Side-chain swaps in an antibody Fv against RecX

The target was the regulatory protein RecX from Clostridia.

Target sequence: MYDNIEEFDKLKTKILKYIMYKKRTEKEVIQKFSSSVDQNLLEDVIEHLKEIGYINDESYIERAVNEFMAINTLSIREMKNKLYAKGISSDIIDWYFEKNEDEIVEYELRCAKKIILKKQPQMEREEIEQFLYRKGYSLEITKEAFEEV

Starting heavy (HC) and light (LC) chains, each numbered sequentially: VH: DVQLQESGPSLVKPSQTLSLTCSVTGDSVSRRFWSWIRKFPGNRLEYMGYVSYSGSTNYNPSLKSRISITRDTSKNQYYLDLNSVTTEDTATYYCANLPRPYWGQGTLVTVSA VL: DIVLTQSPATLSVTPGNSVSLSCRASQSISKDLHWYQQKSHESPRLLIKFATTLLSGIPSRFSGSGSGTDFTLSINSVETEDFGMYFCQQDYNFKFTFGGGTKLEIK

Nothing was measured experimentally; all structures and binding effects were predicted by computation.

The first mutant carried LC K49H, at a framework lysine that formed a salt bridge with RecX Asp102. Predicted binding was essentially unchanged, and the starting design remained the running best. The histidine made no steady contact, while HC Tyr53 gained a hydrogen bond to RecX Ser90, so the bridge seemed dispensable or easily offset.

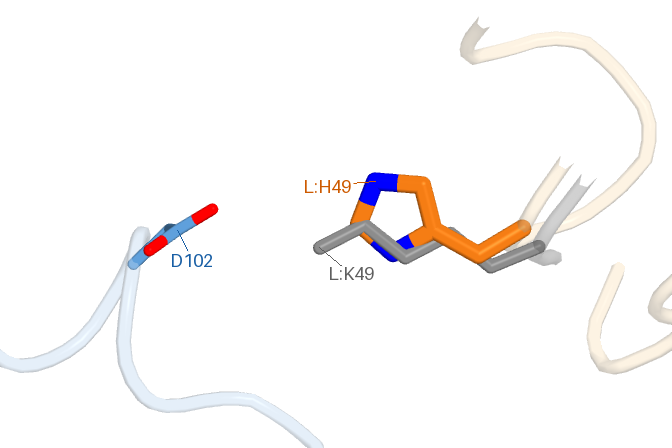
LC K49H beside RecX Asp102, with the old side chain gray, the new one orange and target residues blue. These views use one predicted model apiece and draw its polar contacts as dashes; the discussion ignores those that don't recur across predictions.

HC S52R replaced a CDR-H2 serine that only grazed RecX Asp91. This mutant was predicted to bind worse. The arginine formed salt bridges with RecX Asp91 and Asp94, but HC Phe33 and Ser56 lost their hold on that same Asp91. The long side chain probably disturbed its neighbors more than its charge repaid.

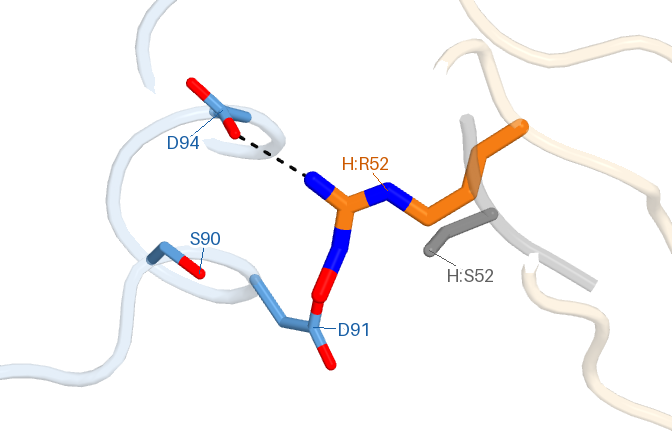
HC S52R with RecX Ser90, Asp91 and Asp94.

In CDR-L3, LC D91G removed an aspartate that rested against RecX Trp95 and held RecX Lys99 through a salt bridge and a backbone hydrogen bond. Predicted binding was reduced. Glycine kept no steady contact and the antibody shifted, suggesting that the aspartate had helped anchor it.

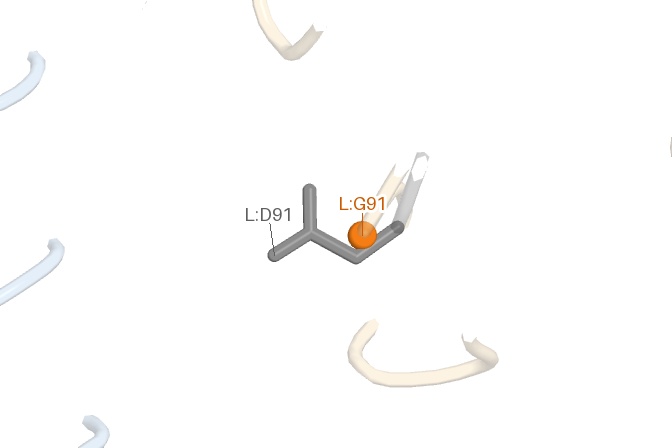
LC D91G, with the old binder laid onto the new pose.

HC R32N changed a CDR-H1 arginine lying just within reach of RecX Glu98. The swap was predicted to diminish binding. The antibody sat in a different pose, with the asparagine hydrogen-bonded to RecX Ser89 and Asp91. These bonds apparently did not make up for leaving the original arrangement.

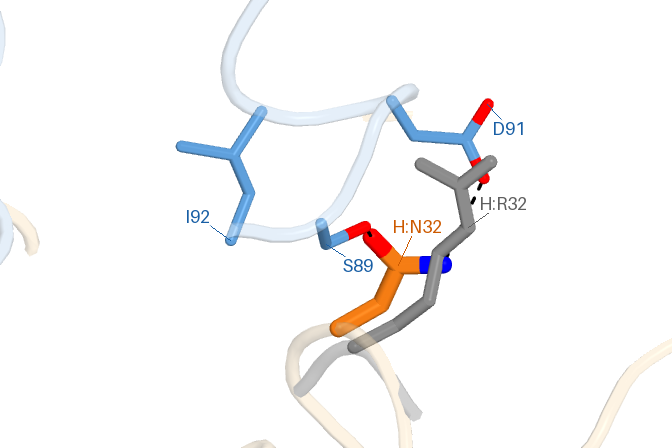
HC R32N with RecX Ser89, Asp91 and Ile92, the old binder laid onto the new pose.

HC F33Y added a hydroxyl to a ring that lay across RecX Asp91, Asp94 and Trp95. The mutant was predicted to bind worse. Tyrosine kept Trp95 but traded the aspartates for RecX Glu98, and LC Ser30 gained a hydrogen bond to RecX Glu62. The hydroxyl may have fitted poorly in the ring's original seat.

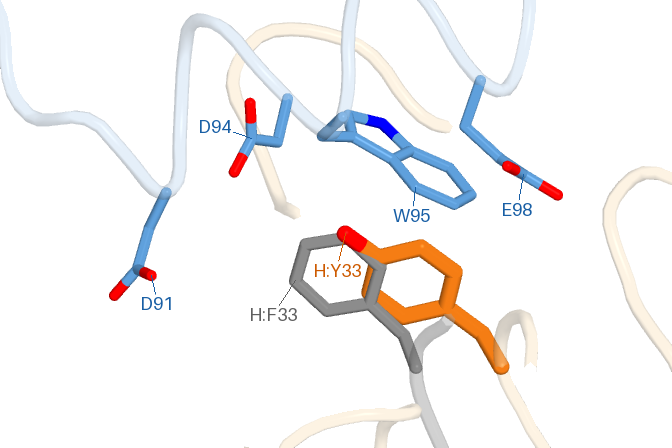
HC F33Y among RecX Asp91, Asp94, Trp95 and Glu98.

HC R32K/LC D91A altered both the arginine near RecX Glu98 and the aspartate that engaged RecX Trp95 and Lys99. Together the swaps were predicted to diminish binding. The lysine leaned on Glu98, while the alanine retained only a backbone hydrogen bond to Lys99. Losing the salt bridge was a likely cause, as with glycine, although neither swap was tested alone.

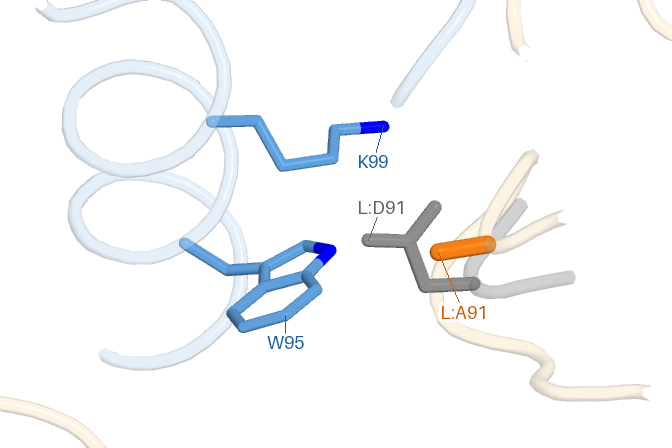
LC D91A with RecX Trp95 and Lys99.

HC Y53W/L98G replaced a tyrosine hydrogen-bonded to RecX Asp94 and a leucine that brushed RecX Trp95. Predicted binding stayed about level, leaving the starting design as the running best. Tryptophan preserved the tyrosine's contacts, glycine hardly reached RecX Glu98, and HC Arg100 gained a hydrogen bond to the backbone of RecX Lys99. Either aromatic ring seemed able to serve Asp94.

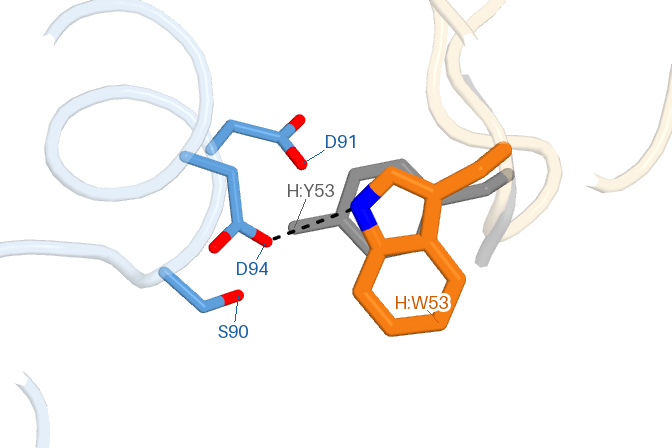
HC Y53W near RecX Ser90, Asp91 and Asp94.

In LC D32Y/F94M, the outgoing CDR-L1 aspartate had paired with RecX Lys99 but sat close to the like charge of RecX Glu58. The CDR-L3 phenylalanine had covered RecX Asp91, Ile92 and Trp95 and made a backbone hydrogen bond to Glu58. Predicted binding was improved, and this mutant became the running best.

The tyrosine lay against Lys99 and hydrogen-bonded to RecX Glu62, while methionine covered the same patch as phenylalanine without the backbone bond. Elsewhere, HC Phe33 and LC Asn93 gained hydrogen bonds, and HC Tyr53 lost its bond to RecX Asp94. Relief of repulsion near Glu58 was a plausible explanation, but the credit could not be divided between the swaps.

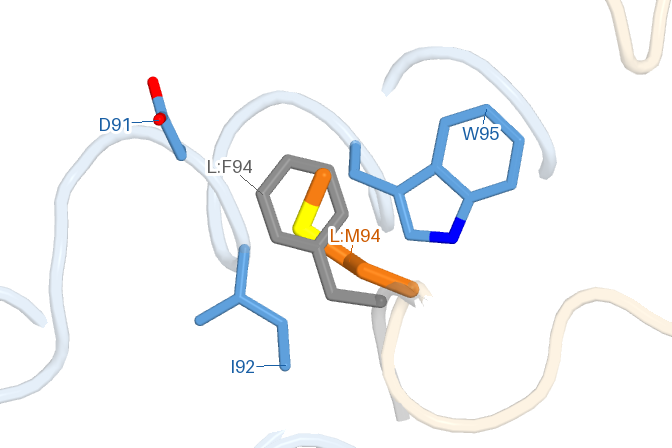
LC F94M against RecX Asp91, Ile92 and Trp95.

On this new background, LC Y92F took the hydroxyl from a tyrosine that touched RecX Asn56 and Glu58 and hydrogen-bonded to the former. The mutant was predicted to bind about as well and was not kept. Phenylalanine held the same packing without the bond, implying that the hydroxyl added little.

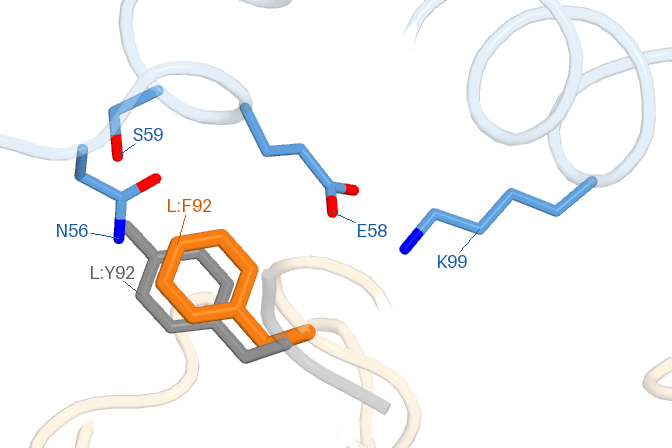
LC Y92F with RecX Asn56, Glu58, Ser59 and Lys99.

HC R32N/LC Y92S changed that tyrosine along with the arginine, which by now rested on RecX Glu98 and formed a salt bridge with RecX Glu101. Predicted binding was reduced. Asparagine kept only the Glu98 contact, and serine scarcely reached the target. HC hydrogen bonds also rearranged, with Phe33 and Asn97 releasing Glu98. The missing bridge, the missing ring or both could have been responsible.

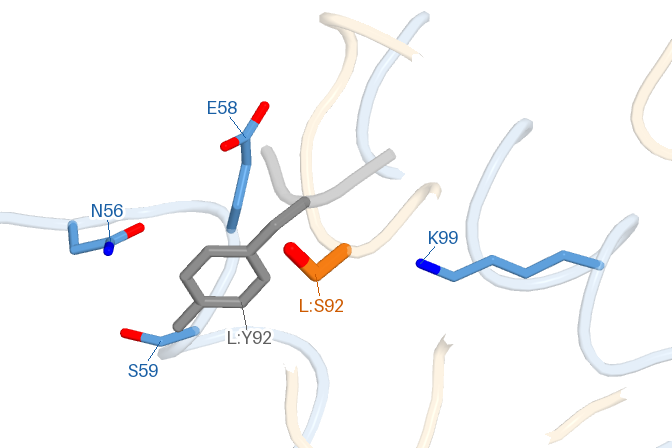
LC Y92S with RecX Asn56, Glu58, Ser59 and Lys99.

HC F33Y came up again, now with the phenylalanine touching RecX Asp91, Asp94, Trp95 and Glu98. This time predicted binding was about unchanged, and the running best stood. Tyrosine again let go of the aspartates, and HC Ser52, Ser56 and Asn97 lost hydrogen bonds. Gains elsewhere, including a salt bridge from HC Arg32 to Glu98, may have compensated in this background.

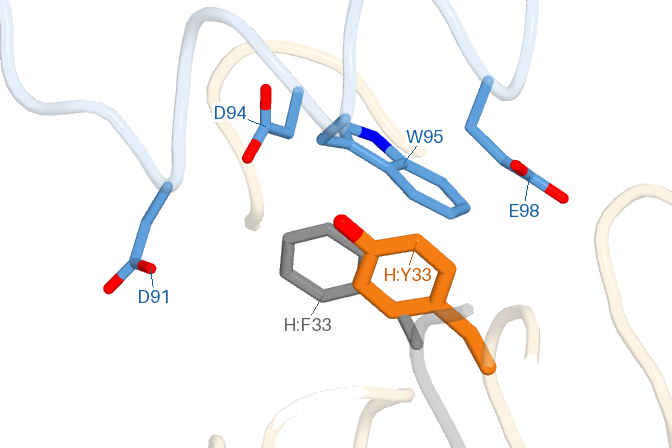
HC F33Y beside RecX Asp91, Asp94, Trp95 and Glu98.

LC Y92W enlarged the ring that sat against RecX Asn56 and Glu58. It was predicted to leave binding much the same and was not carried forward. Tryptophan also reached RecX Ser59 but lacked the hydrogen bond to Asn56, and LC Asn93 lost its bond to the Glu58 backbone. The site appeared to accept aromatic rings of different sizes.

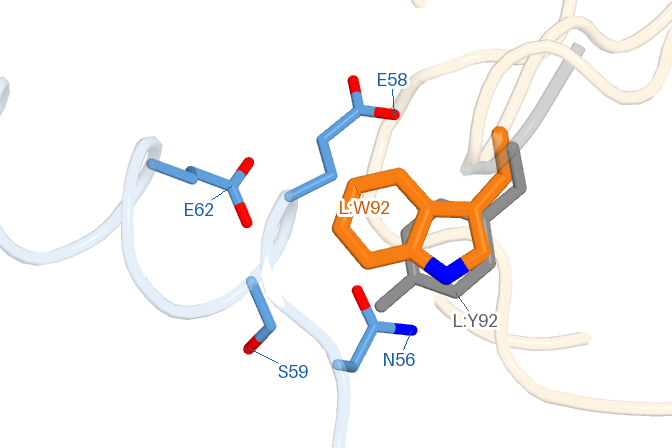
LC Y92W with RecX Asn56, Glu58, Ser59 and Glu62.

In CDR-H3, HC P99A replaced a proline nestled against RecX Trp95 and Lys99. The swap was predicted to boost binding and joined the running best. Alanine kept those contacts and added RecX Glu98, while HC Arg100 formed a salt bridge with RecX Asp102 and HC Tyr50 hydrogen-bonded to RecX Asp91. Proline restricts the backbone, so its removal may have let the loop settle more closely against the helical surface.

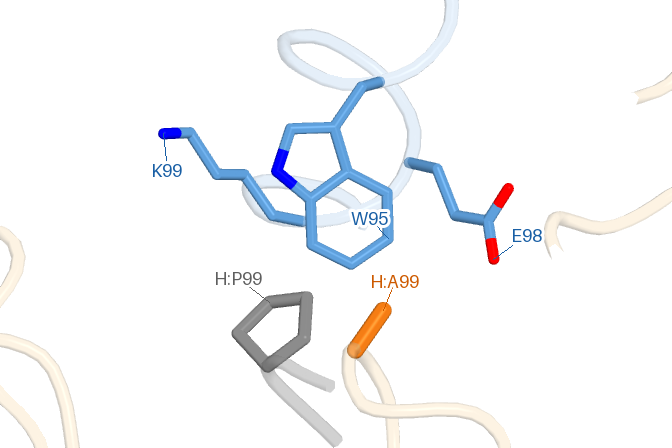
HC P99A against RecX Trp95, Glu98 and Lys99.

HC R32E/LC Y32W reversed the charge of the arginine paired with RecX Glu101 and enlarged the tyrosine lying on RecX Lys99. Predicted binding hardly moved, so neither swap was kept. The glutamate lost the bridge and faced the like charge of RecX Glu98, whereas tryptophan spread over RecX Glu62, Tyr96, Lys99 and Asn100 and hydrogen-bonded to Glu62. A loss and a gain may have cancelled.

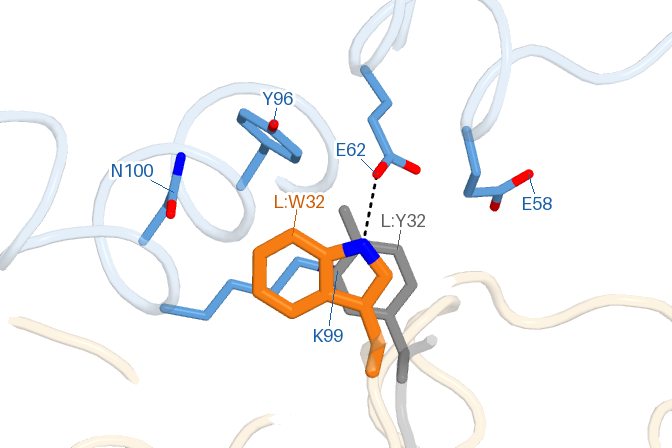
LC Y32W among RecX Glu58, Glu62, Tyr96, Lys99 and Asn100.

HC Y53R exchanged a tyrosine that touched RecX Asp94 and now hydrogen-bonded to RecX Glu98. The mutant was predicted to bind about equally well, and the running best was retained. Arginine kept the Asp94 contact but lost the bond and approached RecX Lys80, whose positive charge may have offset any attraction to the nearby acids.

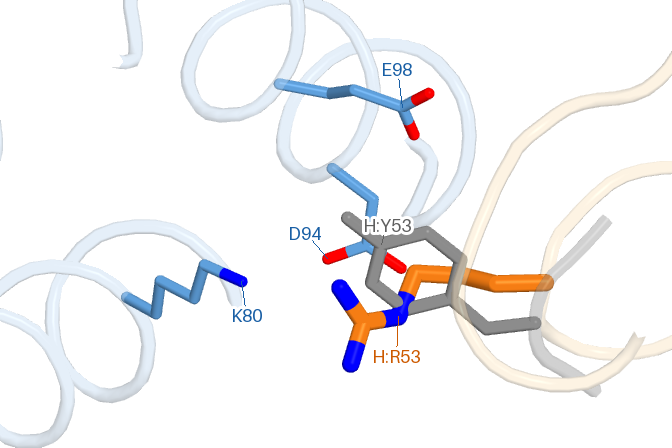
HC Y53R with RecX Lys80, Asp94 and Glu98.

The best design overall carried LC D32Y/F94M and HC P99A. It was predicted to bind far better than the starting design, with a confidently modelled interface.

Final sequences: VH: DVQLQESGPSLVKPSQTLSLTCSVTGDSVSRRFWSWIRKFPGNRLEYMGYVSYSGSTNYNPSLKSRISITRDTSKNQYYLDLNSVTTEDTATYYCANLARPYWGQGTLVTVSA VL: DIVLTQSPATLSVTPGNSVSLSCRASQSISKYLHWYQQKSHESPRLLIKFATTLLSGIPSRFSGSGSGTDFTLSINSVETEDFGMYFCQQDYNMKFTFGGGTKLEIK

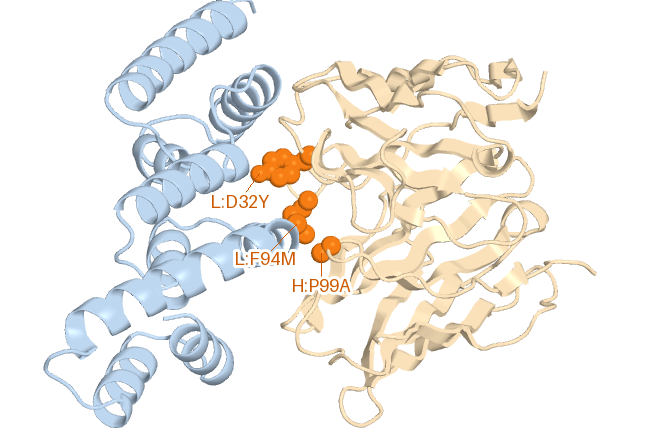
The final complex, with RecX pale blue, the antibody pale orange and the side chains changed by LC D32Y/F94M and HC P99A as orange spheres.

The predictions favored a binder that surrounded RecX Trp95 with nonpolar side chains, namely HC Phe33 and Ala99 and LC Met94 and Phe96, with alanine preferred to proline at HC 99. RecX Lys99 was best met by an aspartate at LC 91. An uncharged aromatic at LC 32 also appeared to suit it, though that swap's benefit was seen only alongside LC Met94. Around RecX Asp91, the favored partners were the neutral hydroxyls of HC Tyr50, Ser52 and Ser56, while HC Arg32 and Arg100 paired with RecX Glu101 and Asp102.

LC 92 accepted each aromatic tried, and LC 49 and HC 53 tolerated change without gain. The predictions argued against stripping the acid from LC 91, crowding HC 52 with arginine or placing asparagine at HC 32, and they never favored tyrosine over phenylalanine at HC 33.